The target is human peptidyl-prolyl cis-trans isomerase FKBP1B.

Target sequence: MGVEIETISPGDGRTFPKKGQTCVVHYTGMLQNGKKFDSSRDRNKPFKFRIGKQEVIKGFEEGAAQMSLGQRAKLTCTPDVAYGATGHPGVIPPNATLIFDVELLNLE

Starting antibody Fv, numbered sequentially along each chain: VH: QVQLVQSGAEVKKPGSSVKVSCKASGGYKFIDQIHWVRQAPGQGLEWIGRIILLIGTANYNQKFKGRATITADKSTSTAYMELSSLRSEDTAVYYCARLIWDKDLSKIYWGQGTLVTVSS VL: QIQLTQSPSSLSASVGDRVTITCSASSSIRYVYWYQQKPGKAPKAWIYYTNILDSGVPSRFSGSGSGTDYTLTISSLQPEDFATYYCQQMSNYTTTFGGGTKVEIK

Here is the predicted structure of the unmutated complex.
């Protein structure tokens, strides 16, 4: 499988991340049962990462690359584009599908 | 290069507190964890607790609950472990260790250690 | 709370020997990590997830096991392998270390 994208709020529909750009996002990461494991909104500080530089998990990166500026979307990441069969000890169980609520705030 | 730099050695009196810092180099990643582990002279490794750096959630070994406090400053990528009501048996090297997702598995990196000596 | 018992606590072996150390859990766990520690130094990650060697760990090292019983094996001991080895389990919200196995030169 891979990443599925469901729009919550539309973006401008024309400005998309390009490889090497810094994406500025708010996100909330959840397990499939809705349990939150991470959120930039809880920190009141946008998260920045460079697209195409493997700074985040594959599904998050692939999903963000398909979002236009200002868009808020639900990303559903199957294990193969997340933390796989091993998970991340103490936080993400093995073979977990992850759900991210992501808002693309800016591109730099 | 992932590096952890801990604060310097400390000498403390019984009944006091110590606060050890652990600064992670480089950028942060999803769900970075900082673990605290101590080793008394001639002894094995003893887990104190951990914090999920970006969330701030901490979990503790029950043995240290009530005496240990683990916190983080997300803006500086620095974690802290404070141990109160020190006794001579708390003399140990205190390590921080970072558990981080690196490509296809979770890897662990250790700080250099901080000697805390508790003497009267 | 899950306890890890390492066996033996120490052993004496010659260069070239096959060495096996065990880590037994008080209840079933999914995997262990192994660490190597030399005197005066911080532990080093050695084996992840029971059987995945860290980068740079020689292929003479291997790990295996499941359930409650886990092993670290050195197929042909080398001088640089004399150290103390610790196993670790990381379940949800708890972490436990074994007591360590000191590998010494005979």

All structures and effects described here come from comparing computer predictions, and none has been measured.

The first design combines heavy Y28F, F30L and W101L with light Y93W. Originally, heavy Y28 touches target F47, heavy F30 sits among target Y27, F47, V56, F60 and F100, heavy W101 meets target Y83, and light Y93 hydrogen-bonds to target K35. Relative to the starting antibody, which remains the running best, these mutations are predicted to strongly disfavor complex formation. The mutant cannot be placed reliably on the target, so no single cause can be identified.

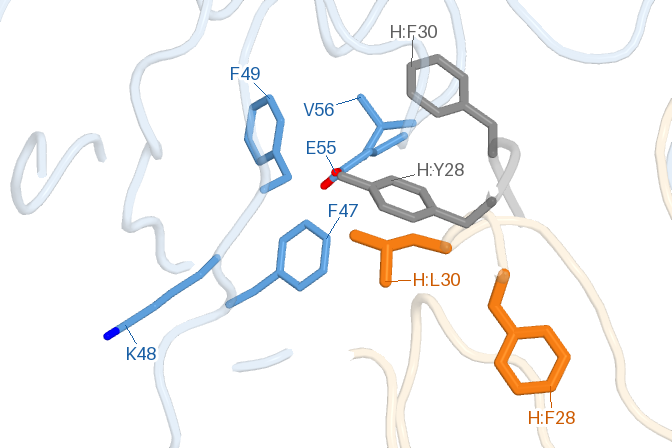
Heavy F30L and Y28F near target F47, F49 and V56, with the old binder overlaid on the new pose, old side chains gray, new ones orange and target residues blue. The close-ups each come from a single predicted structure, whose polar contacts are dashed; the text goes by what most predictions agree on, which may be fewer bonds.

Heavy F30M changes only the CDR-H1 residue in that largely aromatic pocket. After this mutation, the predicted affinity is higher, and the design becomes the running best. Methionine keeps target Y27, V56, F60 and F100 while losing F47. Its flexible, nonpolar side chain may fit the pocket more comfortably than a rigid ring.

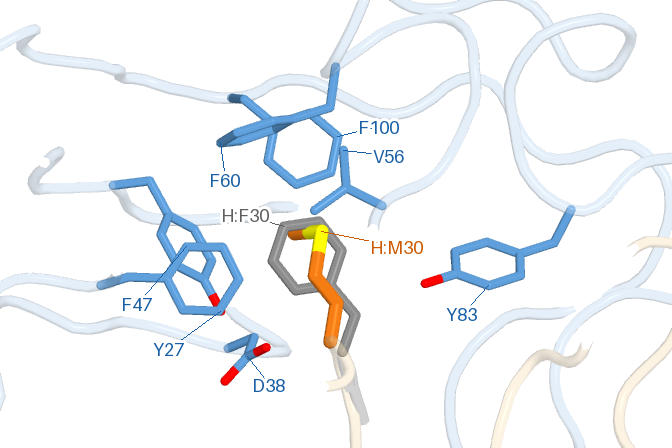
Heavy F30M among target Y27, F47, V56, F60 and F100.

Next come heavy I31L and S106I. Heavy I31, in CDR-H1, lies against target F37, D38, Y83, H88, V91 and I92, with backbone hydrogen bonds to D38 and H88. Heavy S106, in CDR-H3, hydrogen-bonds to target H88 and touches P89. The binder bearing both mutations is expected to stick worse than the running best. Leucine keeps the same neighbors but loses the bond to target D38, while isoleucine replaces serine's bond with packing. Either loss could contribute.

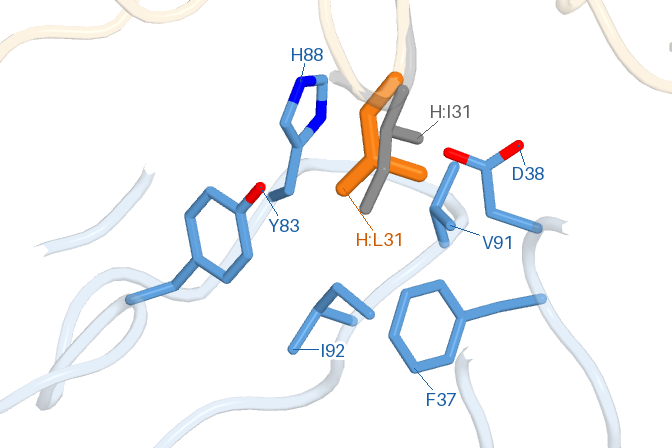
Heavy I31L beside target F37, D38, Y83 and H88.

Heavy I31L is now paired with heavy W101Y, which replaces the CDR-H3 tryptophan resting on target Y83. Taken together, they appear binding-neutral in the prediction, and neither is kept. Tyrosine retains target Y83 and hydrogen-bonds to the backbone of A82, while leucine again loses the bond to target D38. Gains and losses may cancel.

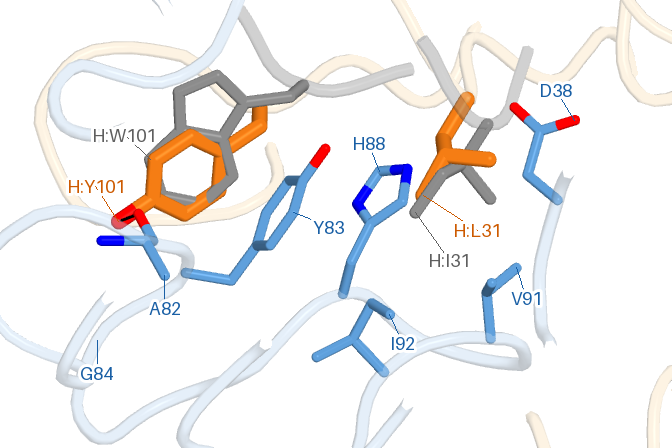
Heavy I31L and W101Y with target D38, A82, Y83 and H88.

Heavy S106L and light Y93D replace the serine bonded to target H88 and the CDR-L3 tyrosine contacting target K35 and G90. For predicted binding, the pair is inconsequential, and the running best stands. Leucine leans on target H88, and aspartate finds no lasting partner. Heavy Q33 picks up a hydrogen bond to target H88, perhaps making up for the serine.

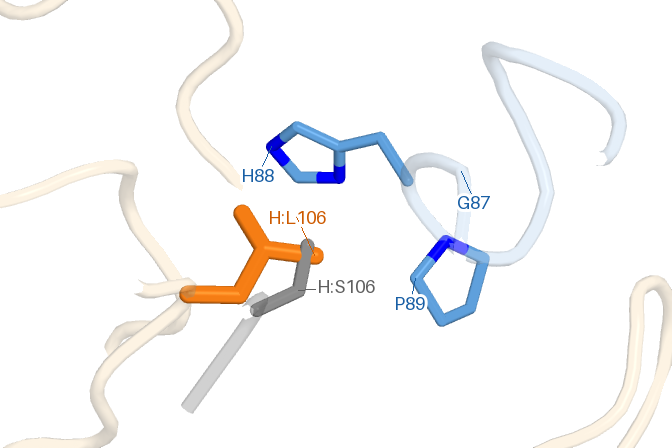
Heavy S106L next to target G87, H88 and P89.

Another design joins heavy M30Y and R50S with light R30I and Y93D. Heavy M30 occupies the aromatic pocket, heavy R50 grazes target G90 and V91, light R30 touches target P94, and light Y93 bonds to target K35. The mutations leave a much weaker predicted binder and are discarded. No dependable binding geometry emerges. A bulky, hydroxyl-bearing ring may suit the pocket poorly, but the other mutations could equally be responsible.

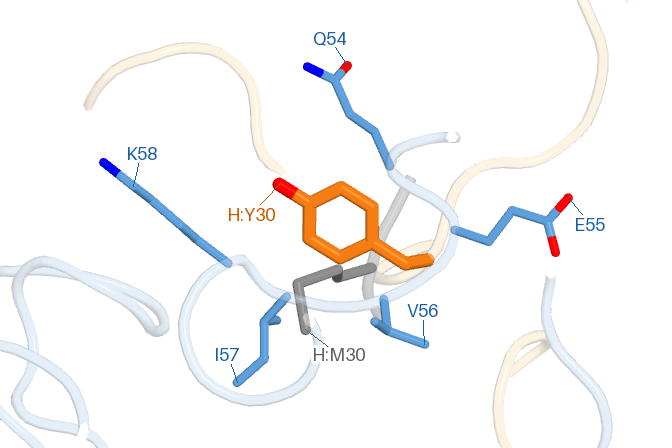
Heavy M30Y near target Q54, E55, V56 and I57, with the old binder overlaid on the new pose.

Heavy W101Y returns alone, changing the ring against target Y83. Relative to the running best, it is predicted to disfavor complex formation. Tyrosine adds contact with target I57 and a hydrogen bond to the A82 backbone, but heavy I31 loses target D38 and light Y93 loses its bond to target K35. Losses elsewhere may outweigh a local gain.

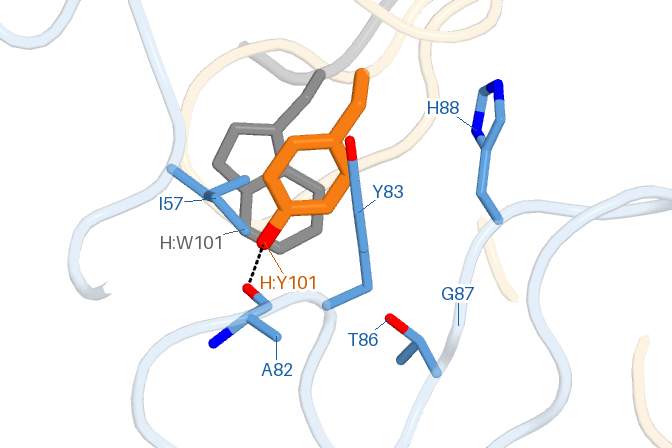
Heavy W101Y with target I57, A82 and Y83.

Heavy S106I is also tested alone, replacing the serine beside target H88 and P89. After this mutation, the computed affinity is about the same, and the running best is unchanged. Isoleucine contacts target Y83, H88 and P89, and heavy Q33 again bonds to target H88. The serine hydroxyl thus seems dispensable, which points to heavy I31L as the liability in their earlier pairing.

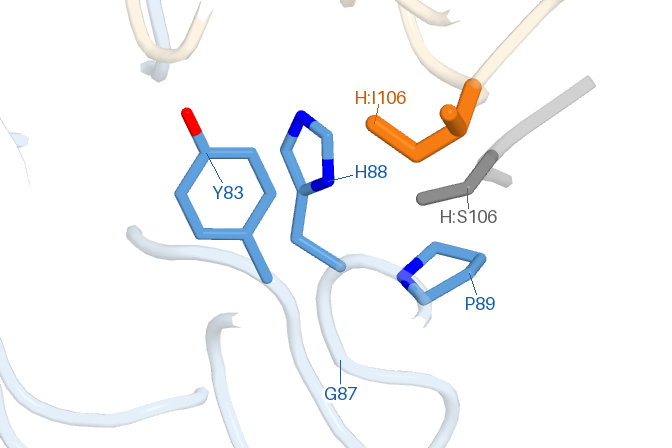
Heavy S106I beside target Y83, H88 and P89.

Heavy S106I is then combined with heavy I52V, which shortens a CDR-H2 side chain lying against target V91. The binder bearing both is predicted to stick slightly better and becomes the running best. Valine only brushes target V91, heavy I106 packs as before, and heavy R50 gains contact with target G90. Since heavy S106I alone is neutral, valine seems to tip the balance, perhaps through small shifts in its neighbors.

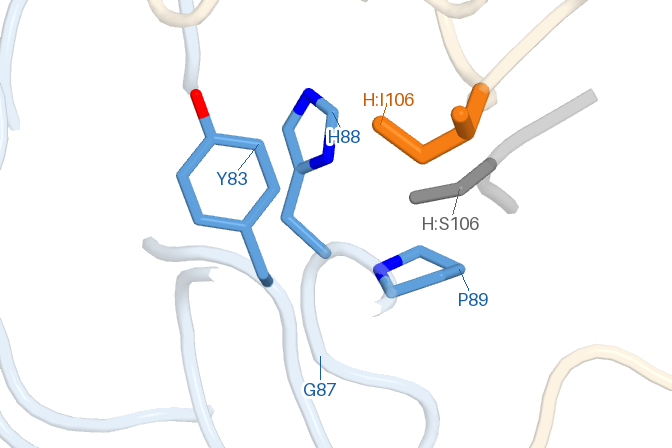
Heavy S106I in the paired design, with target Y83, G87, H88 and P89.

Heavy W101Y now accompanies light Y31Q. In this running best, heavy W101 reaches target V56, I57 and Y83, and light Y31, in CDR-L1, touches target T86. Taken together, the mutations appear neutral for modelled binding and are not retained. The new tyrosine preserves the tryptophan's partners, whereas glutamine lets go of target T86. A smaller ring may suffice in this setting.

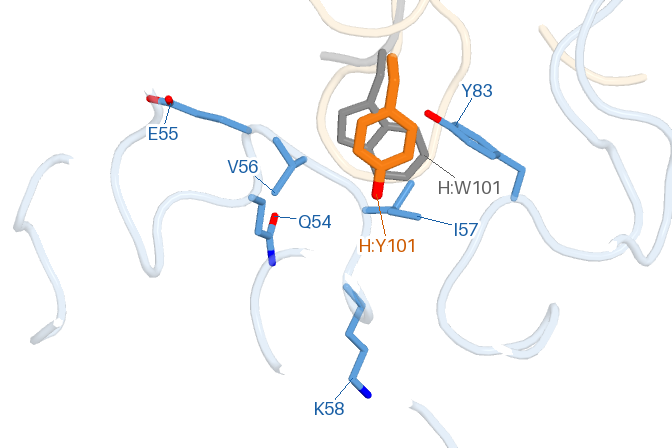
Heavy W101Y near target V56, I57 and Y83.

The next design carries heavy K29D, I31W, V52I and L54E. Heavy K29 skims target D38, heavy I31 nestles among target F37, Y83, H88 and their neighbors, heavy V52 brushes target V91, and heavy L54 rests on target S39 and R43. For predicted binding, this set is very harmful and is dropped. Its placement is too uncertain to interpret, although tryptophan could plausibly overcrowd the space that isoleucine fills.

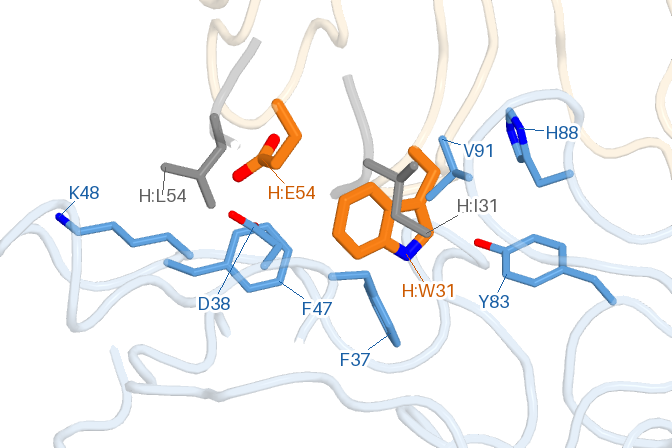
Heavy I31W and L54E with target F37, D38, F47, Y83 and H88.

Heavy I100T and K103R alter CDR-H3 residues that make only glancing contact with target H88 and Q54, respectively. They leave the antibody a far weaker binder in the prediction, and the running best stays. No trustworthy complex is available to explain this. One possibility is that heavy I100 supports the loop's shape in a way that the smaller, polar threonine cannot.

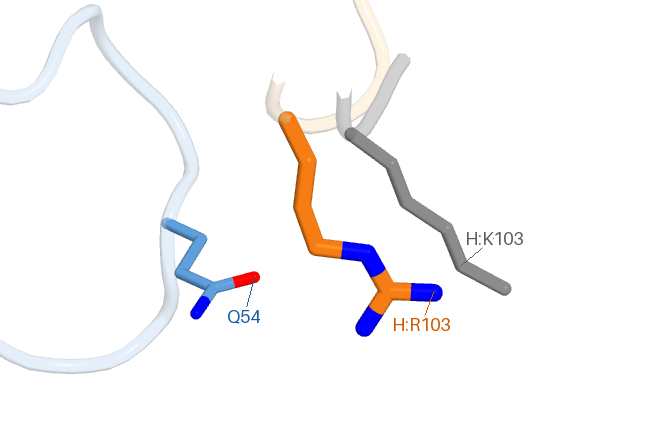
Heavy K103R near target Q54, with the old binder overlaid on the new pose.

Heavy V52L enlarges the residue just within reach of target V91. Relative to the running best, it seems to leave predicted complex formation unaffected, so valine stays. Leucine restores packing against target V91, but heavy R50 loses target G90 and heavy L99 loses target P89, suggesting an even trade.

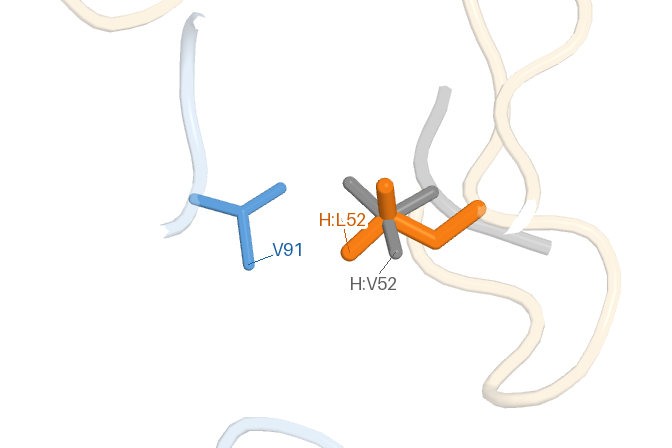
Heavy V52L beside target V91.

Heavy Y28I, I31L, L53M and K103R are introduced together. Heavy Y28 now lies against target R43, heavy I31 holds its site by target F37 and H88, heavy L53 has no consistent partner, and heavy K103 grazes target Q54. After these mutations, the predicted affinity is higher, giving a new running best. Heavy I28 and M53 make no stable target contact, heavy R103 remains peripheral, and heavy L31 again lacks the bond to target D38. Heavy M30 regains target F47, which may help, but the contacts do not clearly explain the gain and no single mutation can be credited.

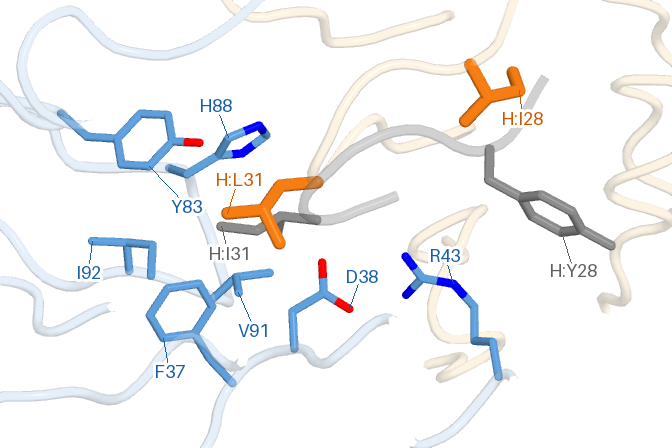
Heavy I31L and Y28I with target F37, D38, R43 and H88.

Heavy R50F and W101M are combined with light R30M and Y49H. Heavy R50 skirts target P89 to V91, heavy W101 rests on target Y83, light R30 brushes target A85, and light Y49 meets target T86. The binder bearing these mutations is expected to stick far worse than the running best and is set aside. Its position on the target is unresolved, so lost aromatic packing is only a possible explanation.

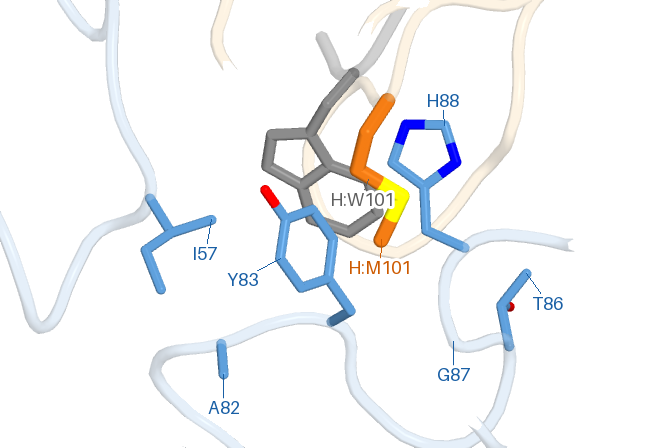
Heavy W101M near target I57, A82, Y83 and T86.

The best design overall carries heavy Y28I, F30M, I31L, I52V, L53M, K103R and S106I, with an unchanged light chain. Its interface is modelled with confidence, and it is predicted to bind far better than the starting antibody.

Final sequence: VH: QVQLVQSGAEVKKPGSSVKVSCKASGGIKMLDQIHWVRQAPGQGLEWIGRIVMLIGTANYNQKFKGRATITADKSTSTAYMELSSLRSEDTAVYYCARLIWDRDLIKIYWGQGTLVTVSS VL: QIQLTQSPSSLSASVGDRVTITCSASSSIRYVYWYQQKPGKAPKAWIYYTNILDSGVPSRFSGSGSGTDYTLTISSLQPEDFATYYCQQMSNYTTTFGGGTKVEIK

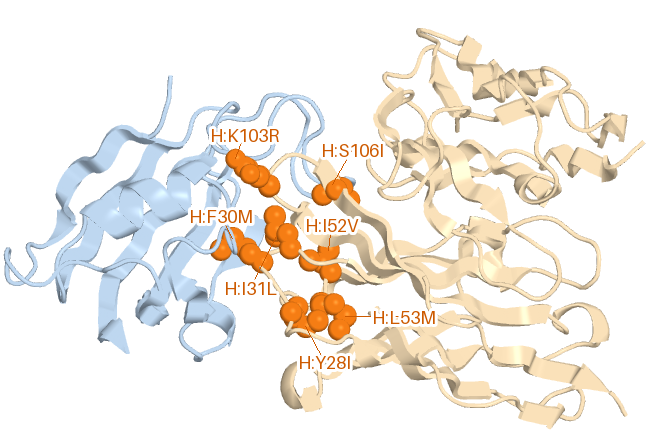
The final complex, with the target pale blue, the binder pale orange and the mutated side chains as orange spheres.

Against FKBP1B, the predictions favor nonpolar anchors in CDR-H1. At heavy position 30, methionine is preferred to phenylalanine in the pocket of target Y27, F47, F60 and F100. Heavy position 31 takes isoleucine or, depending on context, leucine, with a backbone hydrogen bond to target H88. The target's H88 and P89 are held by polar heavy Q33 and by heavy position 106, where an aliphatic side chain can replace serine. Light Y31, Y49 and M90 cover the same target loop, while nonpolar heavy L54 and I55 lie against target R43 and D38. Tryptophan is the safest choice at heavy position 101 against target Y83, and valine or leucine serves at heavy position 52.

The predictions argue for caution with heavy M30Y, I31W, I100T and W101L or W101M, although each appears only in a combination that fares poorly. They also discourage adding a contact for its own sake, since it can come at the expense of others across the interface.